# Side-chain swaps in a nanobody against a treble clef zinc finger domain-containing protein

The target was a treble clef zinc finger domain-containing protein from Chloroflexota.

Target sequence: MGKISPEYNLKVLYPDIAKQWDIKKNHPLKPEDFTPGSGKKKIWWICEKQHSYDSTIKSRTRGTGCSMCCLESRK

Starting nanobody, numbered sequentially along the chain: QVQLQESGGGLVQAGGSLRLSCAASGSTSSIDFRGWYRQAPGKEREFVAGIFSGGTRNYADSVKGRFTISRDNDTVYLQMNSLKPEDTAVYYCAAFIEDEDDDYYAYSYWGQGTQVTVSS

Backbone model:
């Protein structure tokens, strides 16, 4: 079994995604607790326009973002 | 079991270039991420650049535009251009294998490190 690595986690490899971590809703979980390929747990995010949503880390690192931002940008 | 062998370090003047190589052997088909990390004297080891098995590349902000990571089979390369004295460090190759049943853990493998020294 591997262990959490300070060199290989979401905060190190995807800092811009990690900045959108909803600290309150995810407590006590932190971005440095997860690998970039994590896909088992839904995580709460706050996008740049302050929309709250949940998604797996795996979806975020593969490019999926806030659906509300996507809908708003079509206007 | 993965073994990593680094090469290509050395002394270079500021503005110059070096190319680091990291050859992987053993159970390499399971590797999810290979990358370069560096540690300068008195500092913590930091991420430099890496490549996921799917081809996505990641770079630290301090090296974007100057460093390029690439892969050819089981060898990963780091092309370092426009080198600065602050790039001076021991550079380590690392490989990570994520546990498919666990969101928290990966197995890690490290090379011995190669010294890069950039003189002003």
């Amino acid at each position: 079994m591997g262990k959490i690595s300070p060199e290989y986690n979401l905060k190190v490899l995807y800092p811009d995604i990690a900045k959108q971590w909803d600290i309150k809703k995810n407590h006590p979980l932190k971005p440095e607790d997860f690998t970039p390929g994590s896909g088992k747990k839904k995580i709460w995010w706050i996008c740049e326009k302050q929309h709250s949503y949940d998604s797996t880390i795996k979806s975020r690192t593969r490019g999926t973002g806030c659906s509300m931002c996507c809908l708003e940008s079509r206007k | 079991q993965v073994q990593l062998q680094e090469s290509g370090g050395g002394l270079v003047q500021a503005g110059g270039s070096l190319r680091l190589s990291c050859a992987a052997s053993g159970s390499t088909s399971s590797i999810d991420f290979r990358g370069w990390y560096r540690q300068a004297p008195g500092k913590e080891r930091e991420f430099v650049a890496g490549i996921f098995s799917g081809g996505t590349r990641n770079y630290a902000d301090s090296v974007k535009g100057r460093f390029t990571i690439s892969r050819d089979n089981d060898t990963v390369y780091l092309q370092m251009n426009s080198l600065k004295p602050e790039d001076t460090a021991v550079y380590y190759c690392a490989a990570f294998i994520e546990d498919e049943d666990d969101d928290y853990y990966a197995y890690s493998y490290w090379g011995q490190g190669t010294q890069v020294t950039v003189s002003s």

All structures and binding outcomes were computed, and none was measured.

## Phenylalanine 52 to histidine, tyrosine 104 to tryptophan, tyrosine 105 to glutamate

This variant was predicted to bind worse than the starting design, the first incumbent. The binder's Phe52, in CDR2, had rested against target Tyr8, Tyr14 and Pro36, whereas the more polar histidine only grazed Tyr14. In CDR3, Trp104 left target Asp33 and Phe34 for contact and a backbone hydrogen bond with Ile4, and Glu105 kept target Gly2 but lost Lys3. Reduced aromatic packing was a plausible cause, although no swap was isolated.

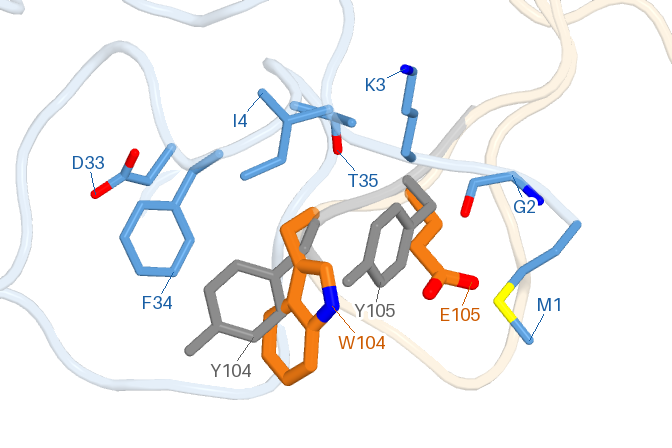
Tyrosine 104 to tryptophan and tyrosine 105 to glutamate near target Gly2, Lys3, Ile4, Asp33 and Phe34, with old side chains gray, new ones orange and target residues blue. In every panel, a dashed line is a polar contact in that particular model; the discussion ignores those that don't recur across predictions.

## Phenylalanine 33 to isoleucine, tyrosine 105 to isoleucine

Together these swaps made the nanobody far less likely to bind, by the model, and no reliable complex emerged. Phe33, in CDR1, had covered target Tyr8 and Leu13, while Tyr105 had lain along target Gly2 and Lys3. Isoleucine is hydrophobic but branched, and may have been a poor substitute for a flat ring at either site.

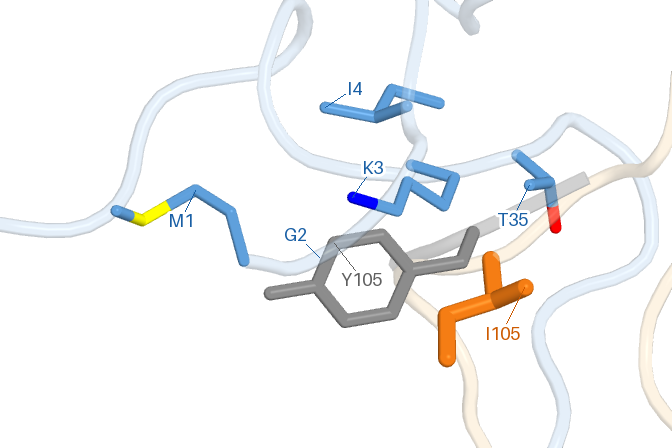
Tyrosine 105 to isoleucine beside target Gly2, Lys3 and Ile4.

## Tyrosine 107 to histidine

Predicted binding was essentially unchanged, and the incumbent stayed. Tyr107, in CDR3, had touched target Met1 and Gly2 and hydrogen-bonded to the Met1 backbone. Histidine made no lasting contact, which suggested that those interactions contributed little.

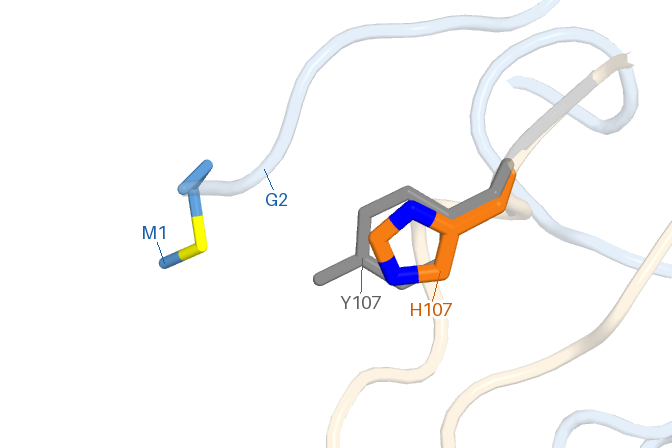
Tyrosine 107 to histidine beside target Met1 and Gly2.

## Phenylalanine 96 to tyrosine

The variant performed on a par with the incumbent in silico and was not retained. Both rings at this CDR3 position leaned on target Tyr8, and the added hydroxyl gained no hydrogen bond to the target.

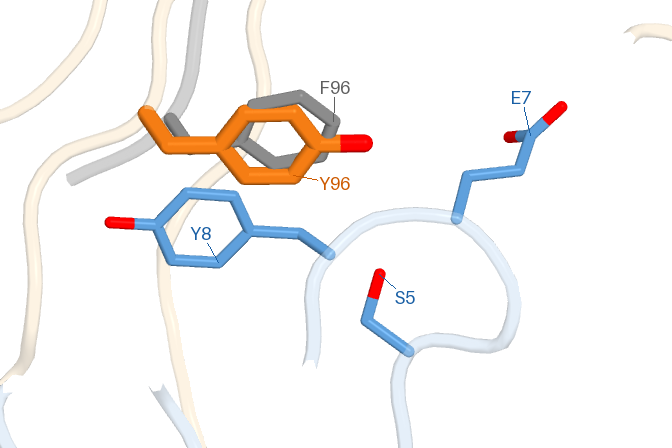
Phenylalanine 96 to tyrosine near target Ser5, Glu7 and Tyr8.

## Asparagine 58 to tryptophan

With this CDR2 swap, the nanobody was predicted to bind far worse. Asn58 had hydrogen-bonded to the backbone of target Leu13, but the variant could not be placed with confidence. The bulky indole may have been hard to accommodate so near the target's main chain.

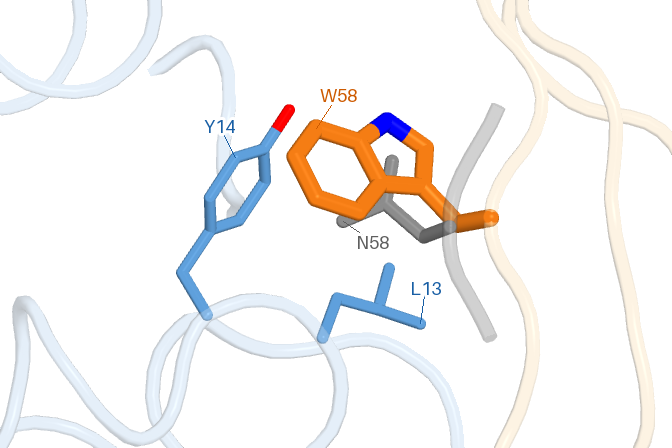
Asparagine 58 to tryptophan beside target Leu13 and Tyr14.

## Aspartate 103 to serine, tyrosine 105 to tryptophan, alanine 106 to tyrosine

These CDR3 swaps underperformed by a wide margin in silico, leaving the binding mode unresolved. Asp103 had hydrogen-bonded to target Thr35, Ser38 and the backbone from Gly39 to Lys41, a network that the shorter, neutral serine would struggle to maintain. Larger rings could also have crowded target Gly2 and Lys3, beside Tyr105, or target Tyr8, beside Ala106.

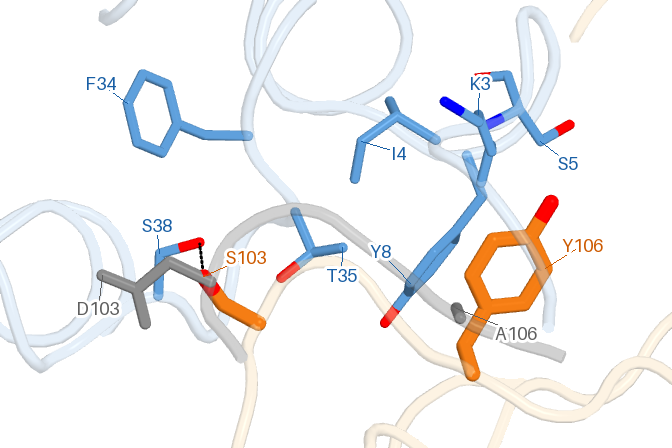
Aspartate 103 to serine and alanine 106 to tyrosine near target Lys3, Tyr8, Phe34, Thr35 and Ser38.

## Glutamate 100 to valine

By the model, the variant was about as likely to bind as the incumbent, which remained in place. Glutamate and valine each merely brushed target Lys40, so the negative charge at this CDR3 position appeared dispensable.

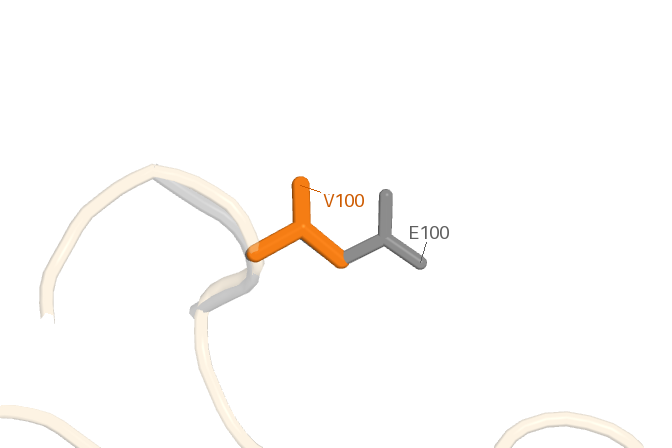
Glutamate 100 to valine, with no target residue near enough to be drawn.

## Phenylalanine 52 to serine, phenylalanine 96 to proline, tyrosine 104 to tryptophan

This combination was predicted to bind much worse and yielded no dependable structure of the complex. It removed the Phe52 and Phe96 rings from around target Tyr8 and enlarged the residue facing target Asp33 and Phe34. Proline may also have distorted the base of CDR3, but the effects could not be separated.

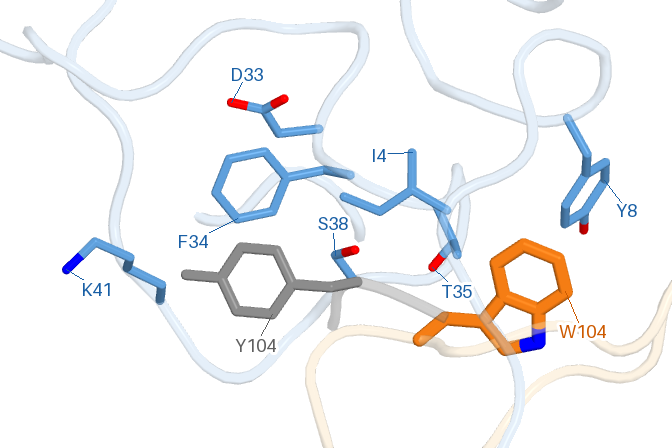
Tyrosine 104 to tryptophan, laid onto the earlier design's pose, near target Ile4, Asp33, Phe34 and Thr35.

## Phenylalanine 52 to glycine

The swap left the nanobody less likely to bind, by the model. Without a side chain, position 52 lost its hold on target Tyr8, Tyr14 and Pro36. The binder's Asn58 also lost its hydrogen bond to target Leu13, and Tyr104 traded target Asp33 for Met1. The phenyl ring thus seemed both to fill a hydrophobic patch and to steady other contacts.

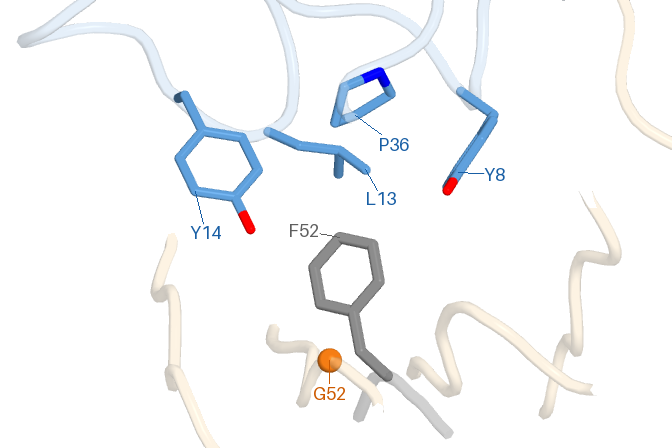
Phenylalanine 52 to glycine among target Tyr8, Leu13, Tyr14 and Pro36.

## Phenylalanine 96 to isoleucine, aspartate 103 to asparagine, tyrosine 104 to serine

The variant underperformed the incumbent in silico. Ile96 still reached target Tyr8, but Asn103 lost contact with target Phe34 and the hydrogen bonds to the Lys40 and Lys41 backbone. Ser104 only skimmed the surface around target Asp33 and Phe34, where tyrosine had rested. The looser fit at 103 and 104 offered a likely, though unproven, explanation.

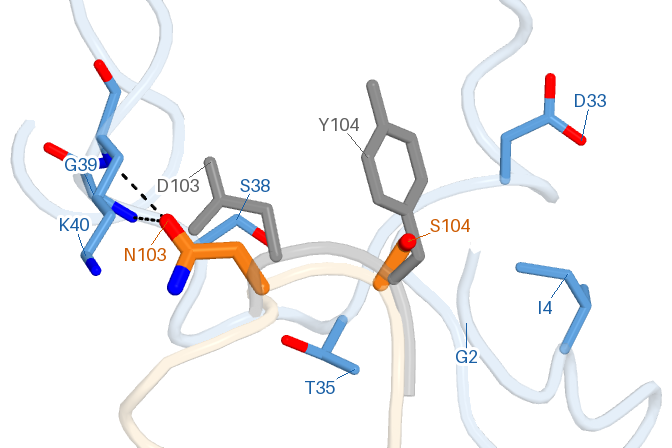
Aspartate 103 to asparagine and tyrosine 104 to serine near target Asp33, Thr35, Ser38, Gly39 and Lys40.

## Glutamate 100 to proline, tyrosine 104 to phenylalanine, tyrosine 107 to threonine

This variant was predicted to bind better and became the incumbent, carrying all three swaps forward. Phe104 kept target Asp33 and Phe34 and added Met1, while the binder's Asn58 settled against target Leu13. Pro100 remained marginal to target Lys40, and Thr107 gave up target Met1 and Gly2. A less polar ring or a stiffer loop might have helped, but neither was tested alone.

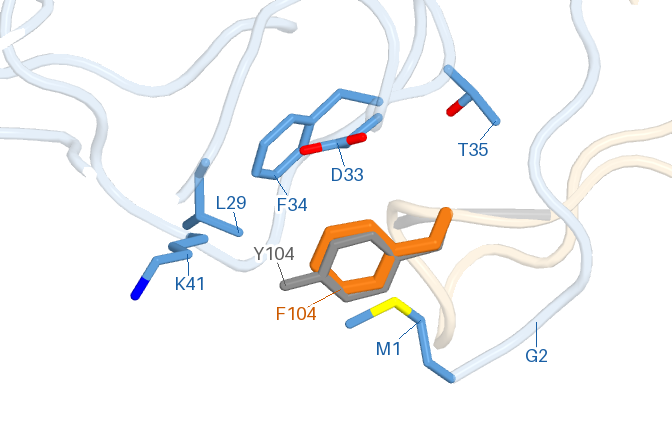
Tyrosine 104 to phenylalanine near target Met1, Leu29, Asp33 and Phe34.

## Phenylalanine 33 to glutamine

Compared with the new incumbent, this variant was predicted to bind worse. Glutamine retained target Tyr8 but not Leu13. Elsewhere, the binder's Asn58 stopped resting on target Leu13, and Phe104 parted from target Met1. A flexible, polar amide evidently covered this hydrophobic surface less well than a ring.

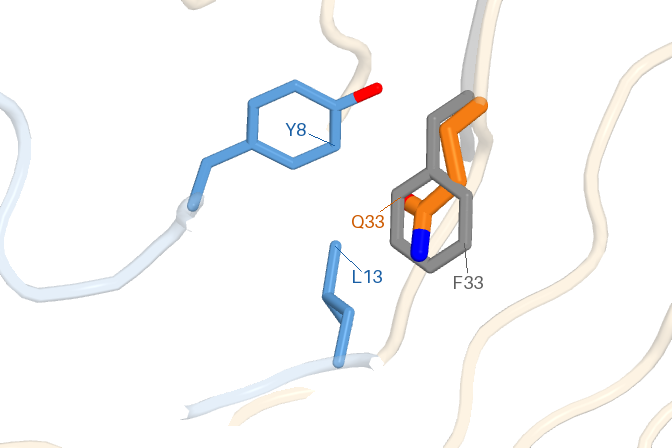
Phenylalanine 33 to glutamine beside target Tyr8 and Leu13.

## Phenylalanine 96 to leucine, aspartate 103 to asparagine, phenylalanine 104 to glutamate

The model rated this variant far less likely to bind. Leu96 preserved contact with target Tyr8, but Asn103 lost target Phe34, Lys40 and Lys41. Glu104 kept only target Phe34, and its charge may have been unwelcome near target Asp33. The binder's Glu98 also lost its packing against target Gly37, and a new hydrogen bond from the Asp101 backbone to target Lys40 did not compensate.

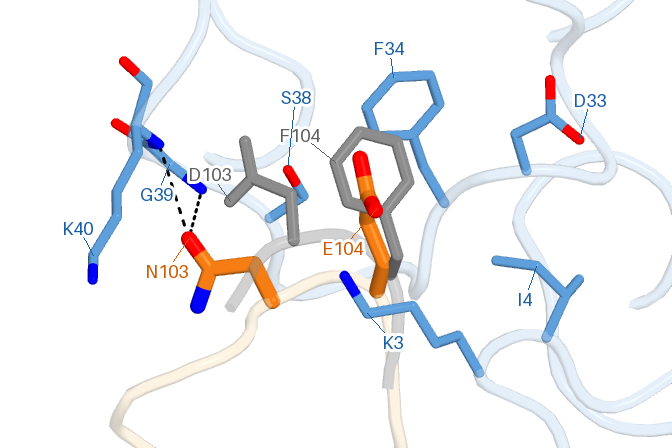
Aspartate 103 to asparagine and phenylalanine 104 to glutamate near target Asp33, Phe34, Ser38, Gly39 and Lys40.

## Aspartate 103 to asparagine

On its own, this swap underperformed the incumbent in silico. Asparagine kept much of the network but lost the hydrogen bond to the target Lys41 backbone and the packing against Lys40, while the binder's Asn58 eased away from target Leu13. A carboxylate accepts hydrogen bonds through both oxygens and complements nearby lysines, which probably suited this loop better than a neutral amide of similar shape.

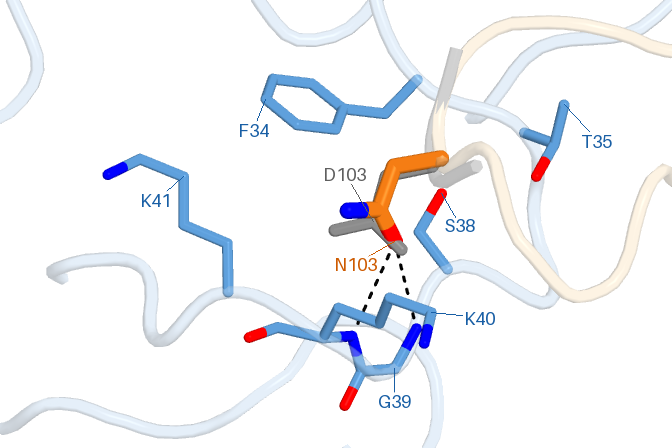
Aspartate 103 to asparagine beside target Thr35, Ser38, Gly39, Lys40 and Lys41.

## Arginine 57 to isoleucine, asparagine 58 to lysine

These CDR2 swaps outperformed the incumbent in silico, and both were carried forward. Neither residue at 57 engaged the target consistently. Lys58 gave up target Leu13, including the backbone hydrogen bond, and lay against target Tyr14, where its long, slender side chain could suit an aromatic face. That hydrogen bond was therefore expendable, although the gain could not be assigned to either swap.

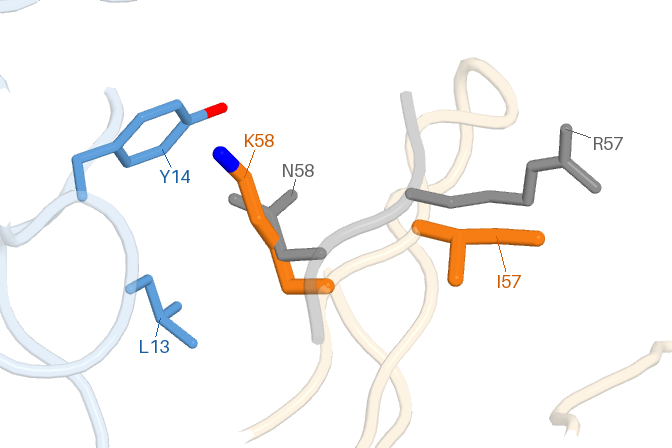
Asparagine 58 to lysine and arginine 57 to isoleucine near target Leu13 and Tyr14.

## Aspartate 102 to serine

By the model, this CDR3 variant was more likely to bind, and it became the incumbent. Aspartate had made no persistent contact and serine only grazed target Lys40, so the benefit was probably indirect. The binder's Asp99 gained a hydrogen bond to the target Met1 backbone, and Tyr105 reached target Ile4. Asp103 now bonded to target Ser38 through its side chain instead of its backbone, while Phe104 lost a contact with target Leu29. Removing a charge from this acidic loop may have let it settle more favorably.

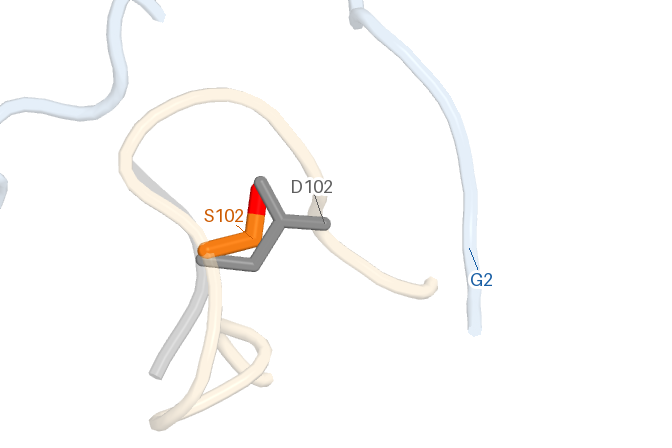
Aspartate 102 to serine near target Gly2.

## Lysine 58 to tyrosine, glutamate 98 to leucine, aspartate 103 to tyrosine

The resulting nanobody was predicted to bind far worse, with no credible placement on the target. Glu98, in CDR3, had hydrogen-bonded to target Tyr8, Thr35 and the Gly37 backbone, which a leucine side chain cannot do. Tyrosines replaced both the compact Asp103 at the target's Thr35 to Lys41 loop and the flexible Lys58 at target Tyr14. Any of these changes could have disrupted the fit.

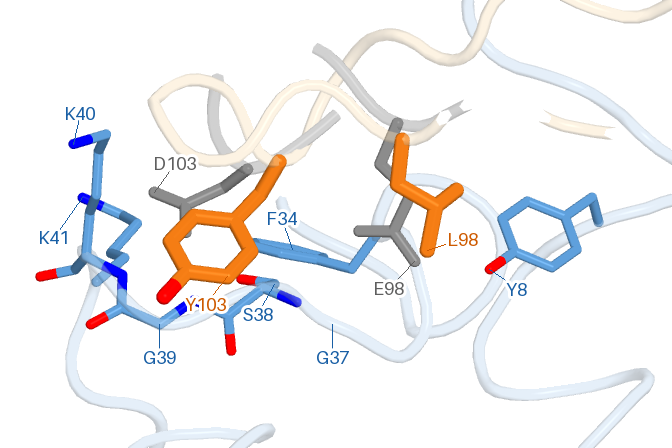
Aspartate 103 to tyrosine and glutamate 98 to leucine, laid onto the earlier design's pose, near target Tyr8, Gly37, Ser38 and Lys40.

## Phenylalanine 33 to asparagine, glutamate 98 to glycine, aspartate 99 to glutamate

This variant underperformed severely in silico, and its orientation on the target was uncertain. The swaps removed the ring covering target Tyr8 and Leu13, deleted the Glu98 carboxylate, and lengthened the residue bonded to target Met1. Losing both nonpolar and polar contacts around target Tyr8 was a plausible cause, though their shares remained unknown.

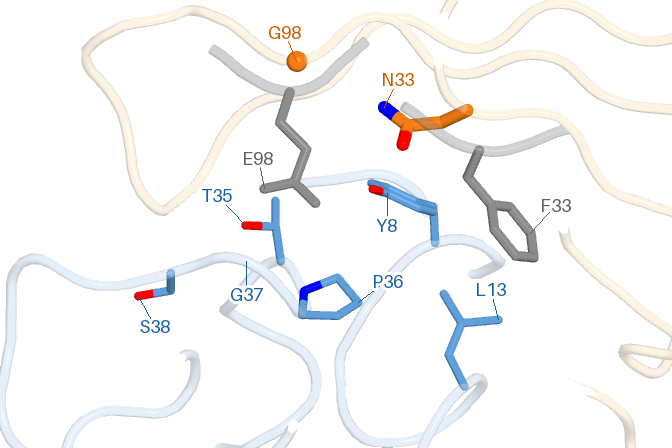
Glutamate 98 to glycine and phenylalanine 33 to asparagine near target Tyr8, Leu13, Thr35 and Gly37.

## The resulting design and the target's preferences

The best design combined arginine 57 to isoleucine, asparagine 58 to lysine, glutamate 100 to proline, aspartate 102 to serine, tyrosine 104 to phenylalanine and tyrosine 107 to threonine. It was predicted to bind far better than the starting nanobody, with a confidently modelled interface.

Final sequence: QVQLQESGGGLVQAGGSLRLSCAASGSTSSIDFRGWYRQAPGKEREFVAGIFSGGTIKYADSVKGRFTISRDNDTVYLQMNSLKPEDTAVYYCAAFIEDPDSDFYATSYWGQGTQVTVSS

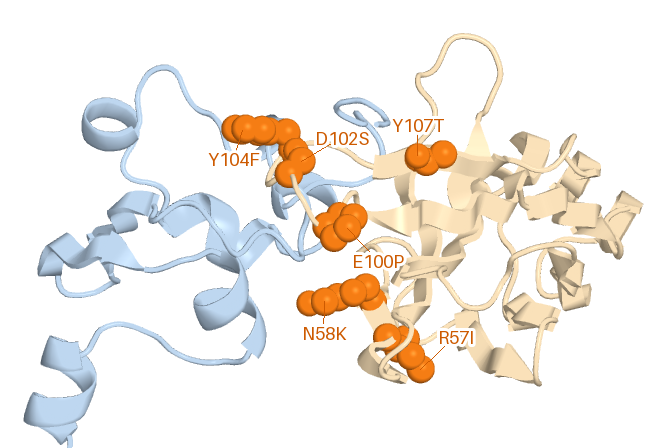
The whole final complex, with the target pale blue, the binder pale orange and the side chains that differ from the start as orange spheres.

The predictions favored aromatic cover for the target's Tyr8, Leu13, Tyr14 and Pro36, supplied by the binder's Phe33 and Phe52, with phenylalanine or tyrosine at 96. They also favored aspartate at binder position 103, facing the target's Thr35 to Lys41 loop. Glu98, bonded to target Tyr8, Thr35 and Gly37, appeared important too, although it was never changed alone.

Around this core, the best design placed Phe104 against target Ile4, Asp33 and Phe34, Tyr105 and Ala106 along the target's N-terminal segment, and Lys58 against target Tyr14. The framework contacts went untested: Tyr37, Arg45 and Trp110 met target Glu7, with Arg45 forming a salt bridge, and Phe47 lay against target Val12 and Leu13.

Binder positions 100 and 107 tolerated change, and serine was preferred to aspartate at 102. The predictions argued against small or polar replacements for the rings at 33 and 52, against tryptophan at 58, and against even an amide in place of the carboxylate at 103.